An antibody Fv against a bacterial DUF4286 domain-containing protein

The target, a bacterial DUF4286 domain-containing protein: MYIYNVTVNIEKSVHDEWLAWMKETHIPDVMSTGMFVSNRILHVMVEEEAGITYSIQYEVKDMETLKLYHEMYAPKLQAEHTEKFKDKFVAFRTILRVEHNHKPE

The starting Fv, VH and VL: VH: EVQLVQSGAEVKKPGASVKVSCKASGYTFTSRIMHWVRQAPGQGLEWIGYISLESGRATYARKFQGRVTMTADTSTSTVYMELSSLRSEDTAVYYCARLPTYSVIKKAYWGQGTLVTVSS VL: DVQVTQSPSSLSASVGDRVTITCRSSQSYKQSRRLQLISWYLHKPGKAPQLLIYEASNRASGVPDRFSGSGSGTDFTLTISSLQPEDFATYYCQQLYGVTYTFGQGTKVEIK

A model of the two together, with the target as the first chain:
Amino acid sequence: MYIYNVTVNIEKSVHDEWLAWMKETHIPDVMSTGMFVSNRILHVMVEEEAGITYSIQYEVKDMETLKLYHEMYAPKLQAEHTEKFKDKFVAFRTILRVEHNHKPE
Amino acid sequence: EVQLVQSGAEVKKPGASVKVSCKASGYTFTSRIMHWVRQAPGQGLEWIGYISLESGRATYARKFQGRVTMTADTSTSTVYMELSSLRSEDTAVYYCARLPTYSVIKKAYWGQGTLVTVSS
Amino acid sequence: DVQVTQSPSSLSASVGDRVTITCRSSQSYKQSRRLQLISWYLHKPGKAPQLLIYEASNRASGVPDRFSGSGSGTDFTLTISSLQPEDFATYYCQQLYGVTYTFGQGTKVEIK
């Protein structure tokens, strides 16, 4: 199990519009591809001089599925985000492998 | 323009295997996924699976898992589909294809088809 | 497994008729208002299939205006507003969901 993690710093001026659009449009579109098991969007609670930082996490079953997502879906989905919020955000991507998941008894 | 050229017709006996090739030419694709689709006489189109040219990994329709193998030779821009343990119901025209994704590719490209006949 | 069912399986029509073909999938896109990954193809014997519609409602390049697609969720429609002699063929819908491509069984449109 892997997590496709997108870290976004969004300008304060468009933050509310961006967050609403993420929850109502973009994340539902990404999830409707059928490529991801689940999603979580997290506010990264750090002191910043500019913008607001979020972690958008998509759980994916294996690396092959994630590579196919990047071939089949990602270019258009990413372009839609970039066109709407051009020059108002920076993003970087990390891929995480779940090494342990501990639940209370 | 993208062209997909397939190998010629094949005649096989039940229990044999067949390997069909598909050579791509033209401009380089942004997506490098190649599909295989067949049509038996009097039947509809049936998706067999695809191979990613970037990773060399294939995804197969459940019906064909265990009997189909897809491979790619990126140096020649050629993909192969091998179907084993042939039966008479595997008689069909086999197409390689590029099919639409949710991406910049808004076209479909199809090879000319390869007739595979399975008869005793 | 995703199931994609077309209706009708066949029909007879005359040149100039309006033709409607439906496609129903067991897999819904209900989470998305925009992402509807249904394609429609025209197929004649001895020729490769031809893409007509992608993403449910967009005409492919070079496809005449008489072809239109609509629908969302699980139910999709191909409409031919005025059937032409070259339109007598078999039509297929095809769903993309996740990594899986699924064709409907086809609808044969025959001359009356």
């Amino acid at each position: 199990m892997y997590i496709y993690n997108v870290t976004v710093n969004i300008e304060k001026s468009v933050h509310d519009e961006w967050l609403a659009w993420m929850k109502e449009t973009h994340i539902p579109d990404v999830m409707s591809t059928g490529m991801f098991v689940s999603n979580r969007i997290l506010h990264v609670m750090v002191e910043e001089e500019a913008g607001i930082t979020y972690s958008i996490q998509y759980e994916v079953k294996d690396m092959e599925t994630l590579k196919l997502y990047h071939e089949m879906y990602a270019p258009k989905l990413q372009a839609e985000h970039t066109e709407k919020f051009k020059d108002k955000f920076v993003a970087f991507r990390t891929i995480l492998r779940v090494e342990h998941n501990h639940k209370p008894e | 323009e993208v062209q997909l050229v397939q190998s010629g017709a094949e005649v096989k006996k039940p229990g044999a295997s067949v390997k069909v090739s598909c050579k791509a030419s033209g401009y380089t694709f942004t997506s490098r996924i190649m599909h295989w689709v067949r049509q038996a006489p009097g039947q509809g189109l049936e998706w067999i699976g695809y191979i990613s040219l970037e990773s060399g990994r294939a995804t197969y329709a459940r019906k064909f898992q265990g009997r189909v193998t897809m491979t790619a030779d990126t140096s020649t821009s050629t993909v192969y589909m091998e179907l084993s343990s042939l039966r008479s119901e595997d008689t069909a025209v086999y197409y390689c294809a590029r099919l639409p994704t949710y991406s910049v590719i808004k076209k479909a490209y199809w090879g000319q088809g390869t007739l595979v006949t399975v008869s005793s | 497994d995703v199931q994609v069912t077309q209706s009708p399986s066949s029909l007879s029509a005359s040149v100039g008729d309006r033709v409607t073909i439906t496609c129903r999938s067991s897999q819904s896109y209900k989470q998305s208002r925009r992402l509807q990954l249904i394609s429609w193809y025209l197929h004649k014997p001895g020729k490769a299939p031809q893409l007509l519609i992608y993403e449910a409602s967009n005409r492919a390049s070079g496809v005449p205006d008489r072809f239109s697609g609509s629908g969302s969720g699980t139910d999709f429609t191909l409409t031919i507003s005025s059937l032409q002699p070259e339109d007598f063929a078999t039509y297929y819908c095809q769903q993309l969901y996740g990594v899986t491509y699924t064709f409907g069984q086809g609808t044969k449109v025959e001359i009356k």

Numbering runs sequentially along each chain. Binder residues are marked VH or VL, and unmarked residues are the target's.

The site has two largely helical parts. One runs from Glu64 to Glu80, with Leu68, Met72, Tyr73 and Leu77 set among charged neighbours, and meets loops from both chains. The other, around Asp29 and Ser32, faces VL. All structures and changes in binding described here are computational predictions, unconfirmed by measurement. Each trial edits the incumbent, the best design so far, and only edits that improve on it are carried forward.

1. Aspartate in place of VH Ser31, asparagine in place of VH Glu54, lysine in place of VH Ser55 and histidine in place of VL Tyr97 appear to impair predicted binding. The asparagine removes a negative charge near Glu71, and the histidine lies against Gly34 as the tyrosine does, but neither the aspartate nor the lysine finds a partner. VH Thr101 loses its contact with Met72. No single edit can be blamed.

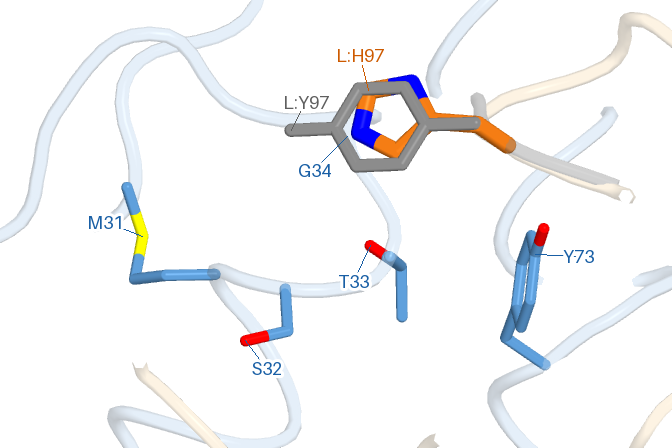
Histidine in place of VL Tyr97 near Thr33, Gly34 and Tyr73, with the old side chain gray, the new one orange and target residues blue. The close-ups each come from a single predicted structure, whose polar contacts are dashed; the description keeps to bonds found in a majority of the models.

2. With isoleucine in place of VH Ser103 and asparagine in place of VL Arg33, the computed result is a loss relative to the incumbent. The isoleucine, in CDR-H3, presses against Met72, Tyr73 and Pro75, while the asparagine gives up a faint contact with Asp29. VH Thr101 and VL Tyr101 both leave Met72, and VL Leu96 leaves Tyr73, so the added bulk may displace existing packing.

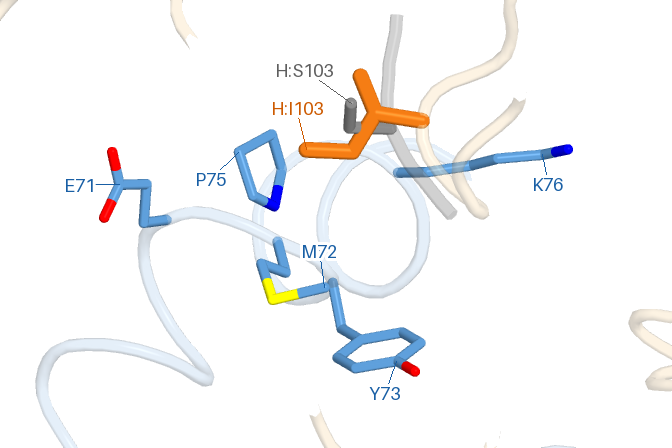
Isoleucine in place of VH Ser103, beside Met72, Tyr73 and Pro75.

3. Carrying asparagine in place of VH Ala108, the binder is expected to attach about as firmly as before. Neither side chain at this CDR-H3 position engages the target. A new hydrogen bond from VH Ser103 to the Lys76 backbone brings no evident benefit.

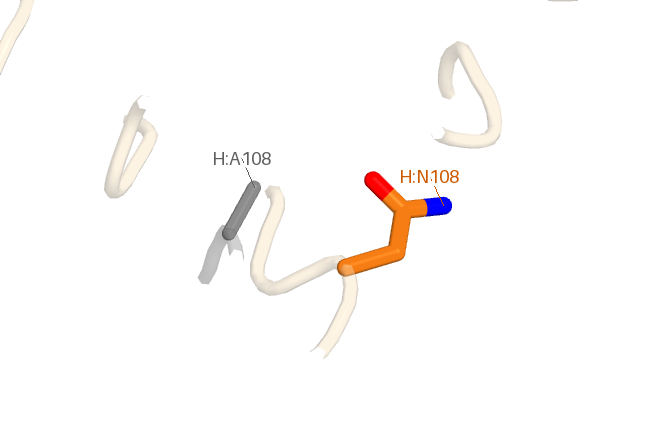
Asparagine in place of VH Ala108, with no target residue near enough to draw.

4. For arginine in place of VH Ser55 and glutamate in place of VH Tyr102, the computed outcome is strongly negative. The arginine gains a salt bridge to Glu71. The glutamate still meets Tyr73 and Lys76, but lacks the tyrosine's contact with Leu77 and backbone hydrogen bond to Met72. It also sets a negative charge beside Glu80, formerly a hydrogen-bond partner. These CDR-H3 changes probably outweigh the new bridge.

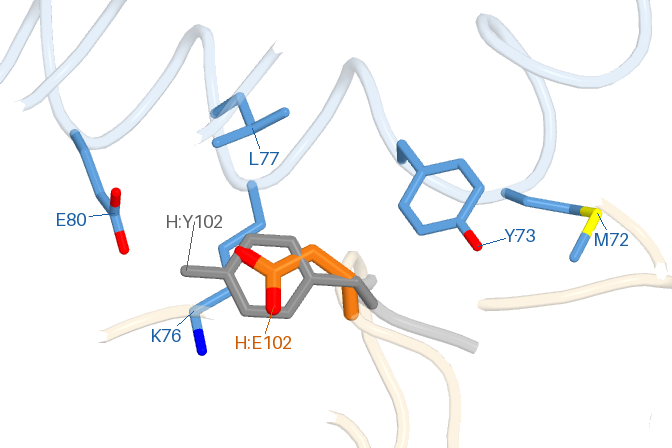
Glutamate in place of VH Tyr102, beside Tyr73, Lys76, Leu77 and Glu80.

5. With leucine in place of VH Ile33, the modelled binder plausibly binds better. This CDR-H1 side chain now rests against Glu71 as well as Met72, and neighbouring VH Arg32 gains a backbone hydrogen bond to Glu71. The two isomers differ only in branching, so shape is the likely explanation. The variant becomes the incumbent.

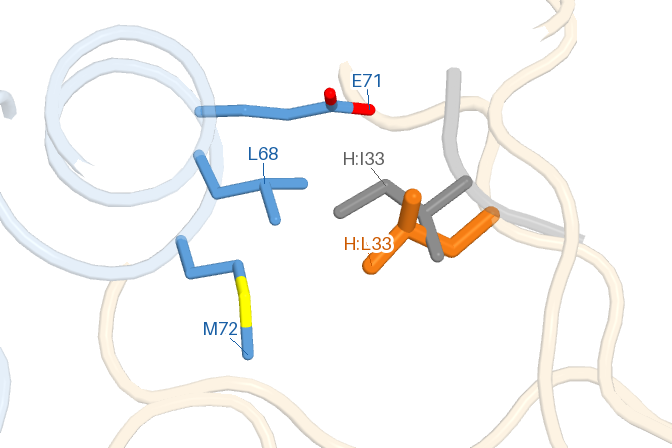
Leucine in place of VH Ile33, beside Leu68, Glu71 and Met72.

6. Lysine in place of VH Arg32 appears to leave predicted binding much the same. The hydrogen bond to Glu71 comes from the binder's backbone and survives the exchange of one basic side chain for another. VH Ser103 loses a hydrogen bond to the Met72 backbone without apparent cost.

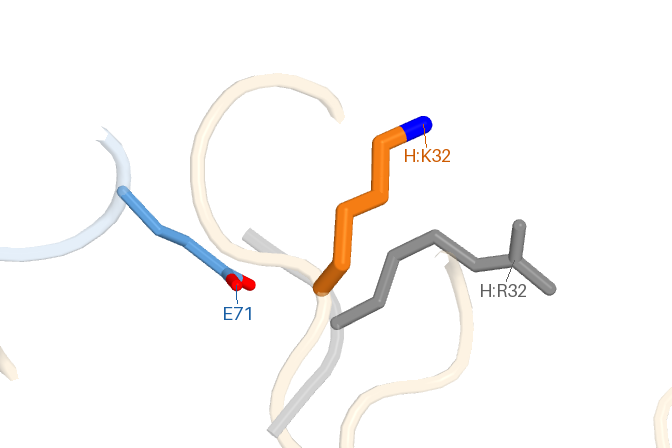
Lysine in place of VH Arg32, beside Glu71.

7. This trial puts serine in place of VH Arg57, threonine in place of VH Lys106 and glycine in place of both VL Gln31 and VL Ser32, and the predicted result is near parity with the incumbent. VH Arg57's salt bridge to Glu64 goes, as do VL Ser32's hydrogen bonds to Asp29 and target Ser32. In return, a positive charge near Lys76 is removed, VL Arg33 bonds to the Glu24 backbone and VL Leu35 reaches Asp29. The changes may cancel, or these contacts may each contribute little.

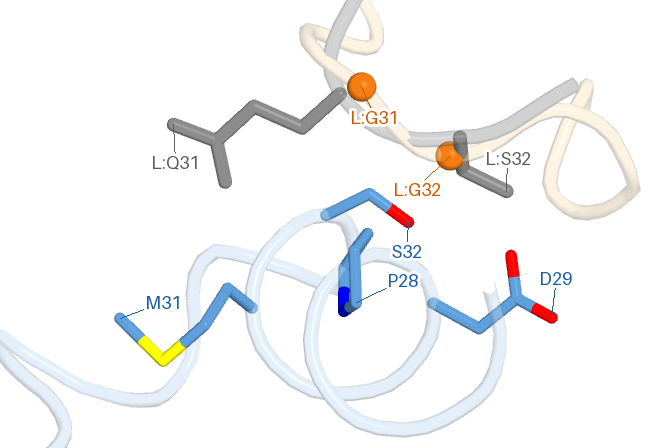
Glycines in place of VL Gln31 and VL Ser32, near target Pro28, Asp29 and Ser32.

8. Carrying lysine in place of VH Tyr102, serine in place of VH Val104, asparagine in place of VH Ala108 and glycine in place of VL Gln31, the binder is expected to attach far less firmly. The lysine keeps the backbone bond to Met72 and forms a salt bridge with Glu80, but misses Leu77. VH Arg32 also loses its bond to Glu71. The other edited positions graze the target at most, which suggests that a complementary charge cannot replace the aromatic ring.

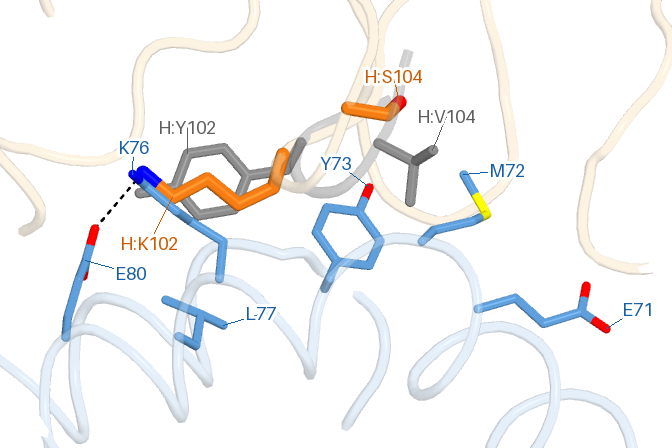
Lysine in place of VH Tyr102 and serine in place of VH Val104, near Met72, Leu77 and Glu80.

9. For lysine in place of VH Arg57 and isoleucine in place of VL Leu35, the computed outcome is positive for binding. The lysine preserves the salt bridge to Glu64. The isoleucine, in CDR-L1, keeps contact with target Ser32 and trades Thr33 for Asp29. VL Gln31 settles against target Met31 and Ser32, and VH Ser55 against Lys67, although VH Ser103 leaves Tyr73 and Pro75. A better seated CDR-L1 may explain the gain, but neither edit is tested alone. Both enter the incumbent.

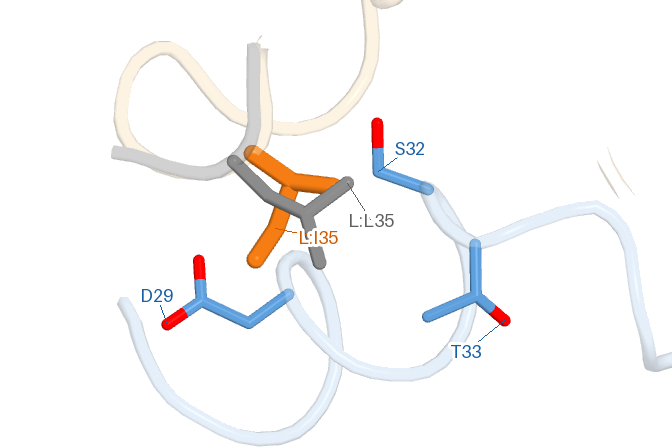
Isoleucine in place of VL Leu35, beside target Asp29, Ser32 and Thr33.

10. Tryptophan in place of VH Tyr102 and proline in place of VL Ser32 appear to impair predicted binding severely. The larger ring still covers Tyr73, Lys76 and Leu77, but the hydrogen bonds to Glu80 and the Met72 backbone disappear. Proline, which cannot donate a hydrogen bond, abandons Asp29, and VL Gln31 loses its packing. Either loop could be responsible.

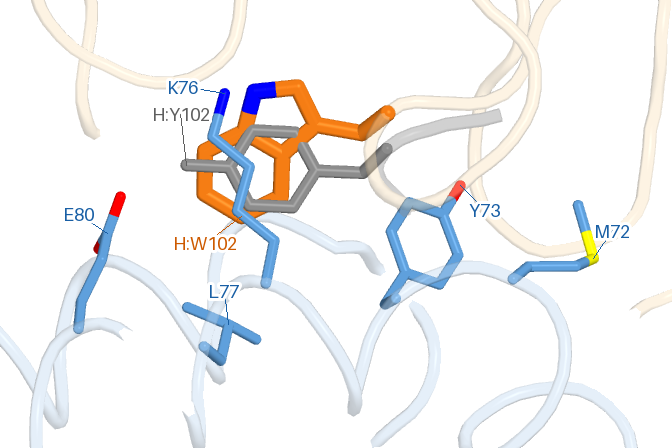
Tryptophan in place of VH Tyr102, beside Tyr73, Lys76, Leu77 and Glu80.

11. With methionine in place of VH Leu33, the predicted result is a loss relative to the incumbent. Both side chains lie against Glu71 and Met72, so the contacts do not explain the difference. The flexible, unbranched methionine may fill the space less snugly.

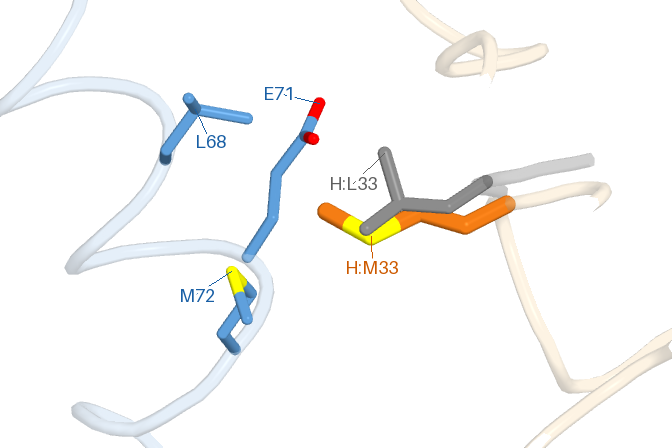
Methionine in place of VH Leu33, beside Leu68, Glu71 and Met72.

12. Carrying threonine in place of VH Ser55, the binder is expected to attach with roughly equal firmness. The serine rests against Lys67, whereas the threonine only brushes Lys67 and Glu64. That CDR-H2 contact therefore seems to matter little.

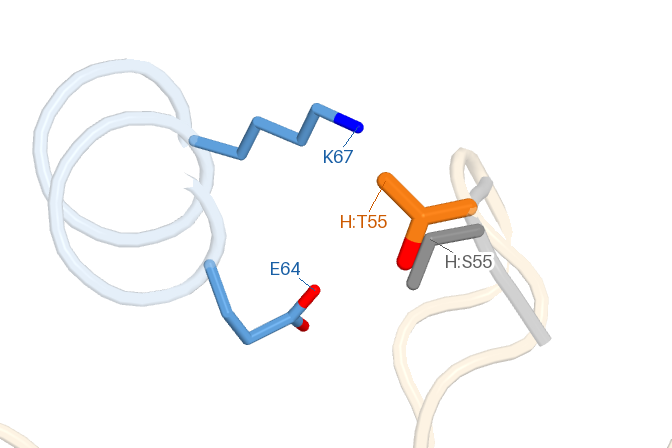
Threonine in place of VH Ser55, near Glu64 and Lys67.

13. For lysine in place of VH Ser31, tyrosine in place of VH Lys57, methionine in place of VL Gln31 and lysine in place of VL Arg34, the computed outcome is strongly negative. VL Arg34 bridges both Asp29 and Glu80 with its broad guanidinium group, and its shorter replacement hardly reaches either. The tyrosine forfeits the Glu64 salt bridge, the methionine gives up a hydrogen bond to the Met31 backbone, and VH Tyr102 loses its backbone bond to Met72. The missing double bridge is a plausible cause among several.

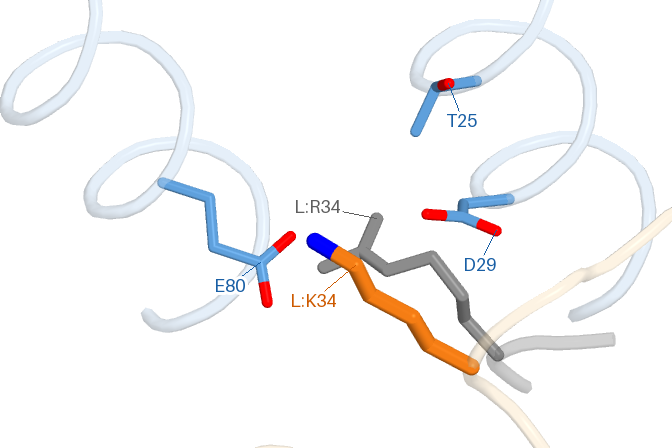
Lysine in place of VL Arg34, near Thr25, Asp29 and Glu80.

14. With tryptophan in place of VH Glu54, glutamine in place of VH Ser55, phenylalanine in place of VL Gln31 and valine in place of VL Leu37, the modelled binder plausibly binds worse. The phenylalanine spreads over target Pro28, Met31 and Ser32, and the glutamine retains Lys67, which the tryptophan merely grazes. The shorter valine withdraws from Tyr73, and VH Ser52 loses its hydrogen bond to Glu71. These losses may outweigh the removal of a repelling charge near Glu71.

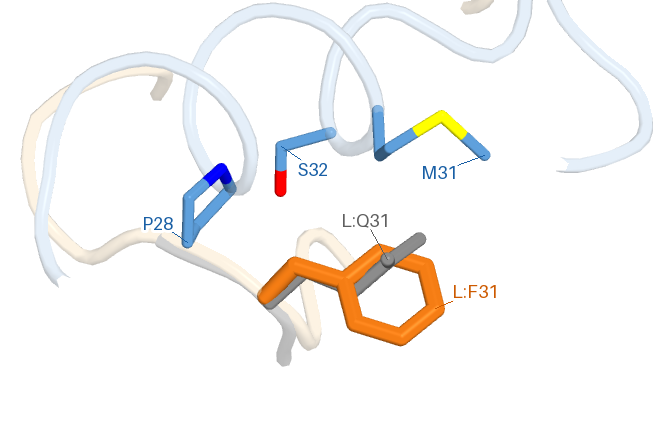
Phenylalanine in place of VL Gln31, beside target Pro28, Met31 and Ser32.

15. Alanine in place of VH Leu33 and lysine in place of VH Ser52 appear to impair predicted binding greatly. The lysine turns a hydrogen bond with Glu71 into a salt bridge, but the alanine reaches neither Glu71 nor Met72. VH Tyr50 also parts from Leu68, and VH Ser55 from Lys67. An added ion pair again seems poor compensation for lost packing.

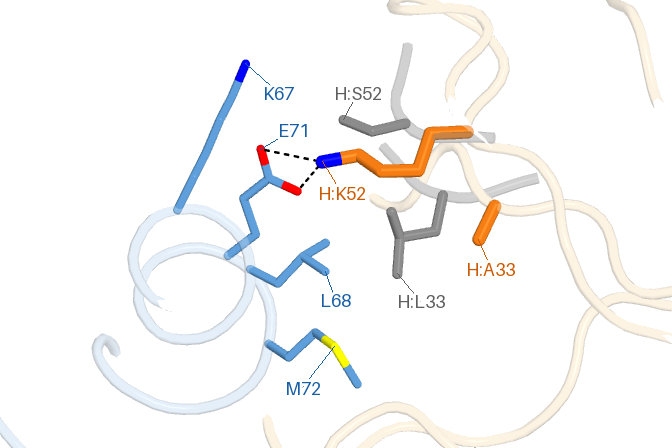
Alanine in place of VH Leu33 and lysine in place of VH Ser52, near Leu68, Glu71 and Met72.

16. This trial puts asparagine in place of VH Arg32, methionine in place of VH Thr101 and histidine in place of both VH Leu33 and VL Ile35, and the predicted result is a large loss. The VH histidine hydrogen-bonds to Glu71 and the VL histidine to Asp29, but each gives up some packing, and the asparagine leaves Glu71. VH Tyr102 and VH Ser103 both lose backbone bonds to Met72, and the tyrosine also releases Glu80. An unseated CDR-H3 may account for much of the damage.

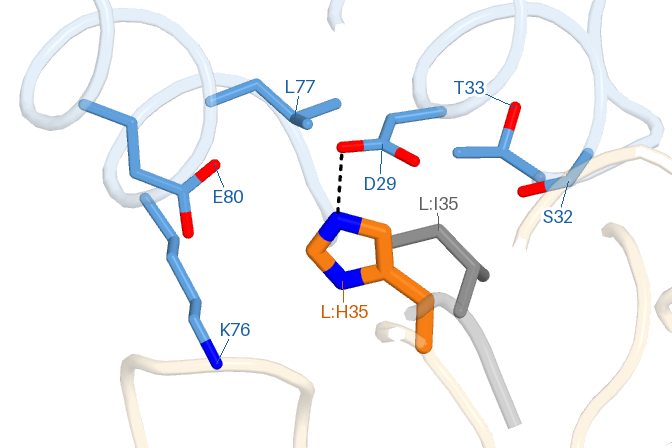
Histidine in place of VL Ile35, near target Asp29, Ser32 and Thr33.

17. Carrying aspartate in place of VH Glu54 and glycine in place of VL Ser32, the binder is expected to attach less firmly. The aspartate leaves a negative charge near Glu71. The glycine loses Asp29, and VL Gln31 and VL Arg34 shed packing contacts, although VL Arg33 and VH Ser55 gain hydrogen bonds. The same glycine is tolerated in trial 7, so either its cost depends on context or the aspartate is at fault.

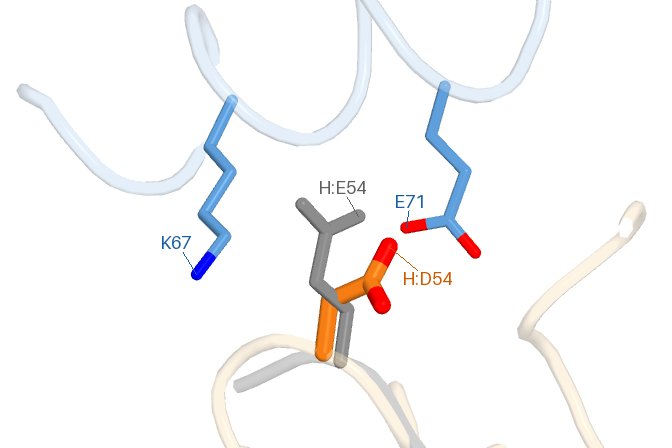
Aspartate in place of VH Glu54, near Lys67 and Glu71.

18. For lysine in place of VH Arg32, asparagine in place of VH Thr101, alanine in place of VH Ser103 and proline in place of VH Ile105, the computed outcome is positive for binding. The alanine keeps the backbone bond to Met72 and adds packing against Met72 and Pro75, while the asparagine stays on Met72. The proline just brushes Lys76 and may stiffen CDR-H3. Hydrogen bonds to Glu71 from VH positions 32 and 52 are lost. The lysine alone is neutral in trial 6, which points to the CDR-H3 edits as a group. All four are kept.

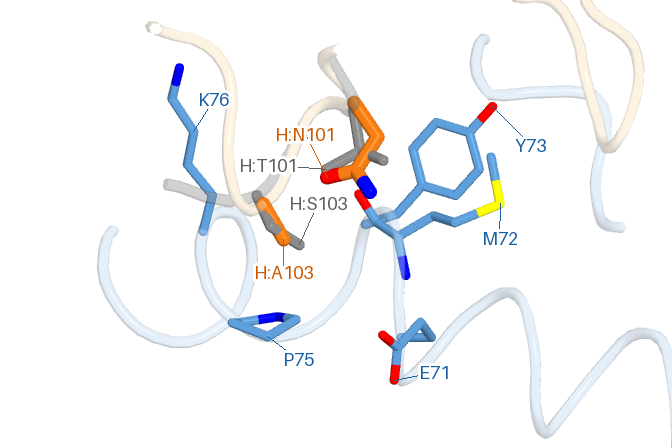
Asparagine in place of VH Thr101 and alanine in place of VH Ser103, beside Met72, Tyr73 and Pro75.

The best design combines the edits of trials 5, 9 and 18 and is predicted to bind far better than the start, with a confidently modelled interface. Its sequence is: VH: EVQLVQSGAEVKKPGASVKVSCKASGYTFTSKLMHWVRQAPGQGLEWIGYISLESGKATYARKFQGRVTMTADTSTSTVYMELSSLRSEDTAVYYCARLPNYAVPKKAYWGQGTLVTVSS VL: DVQVTQSPSSLSASVGDRVTITCRSSQSYKQSRRIQLISWYLHKPGKAPQLLIYEASNRASGVPDRFSGSGSGTDFTLTISSLQPEDFATYYCQQLYGVTYTFGQGTKVEIK

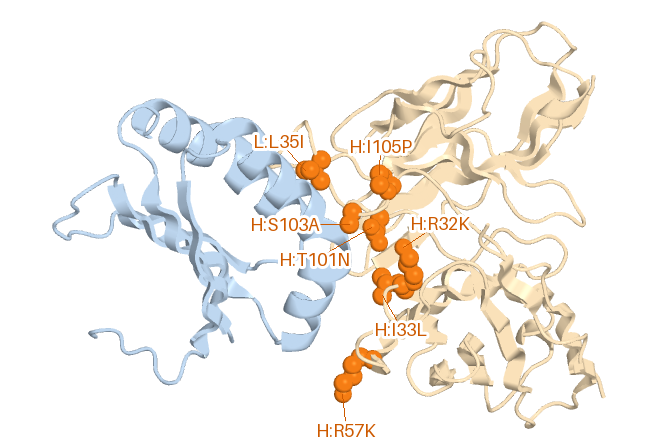
The final complex, with the target pale blue, the binder pale orange and side chains that differ from the start as orange spheres.

The predictions favor a binder that fits closely around Met72 and Tyr73. At VH position 33, leucine outperforms both isoleucine and methionine in direct comparisons. VH Tyr102 lies across Tyr73, Lys76 and Leu77, and every variant replacing it fares far worse, though each carries other edits too. Beside it, a small residue such as VH Ala103, accompanied by VH Asn101 and VH Pro105, adds packing while preserving the backbone bonds to Met72. VH Tyr50 and VL Leu37, VL Leu96, VL Val99 and VL Tyr101 complete the nonpolar contact with this helix.

Toward Asp29, the predictions favor arginine at VL position 34, where it also pairs with Glu80, and isoleucine at VL position 35, whose gain is shared with VH Lys57. They argue against bulk at VH position 103, against shrinking the leucines that meet Met72 and Tyr73, and against giving up close packing for a new salt bridge or hydrogen bond.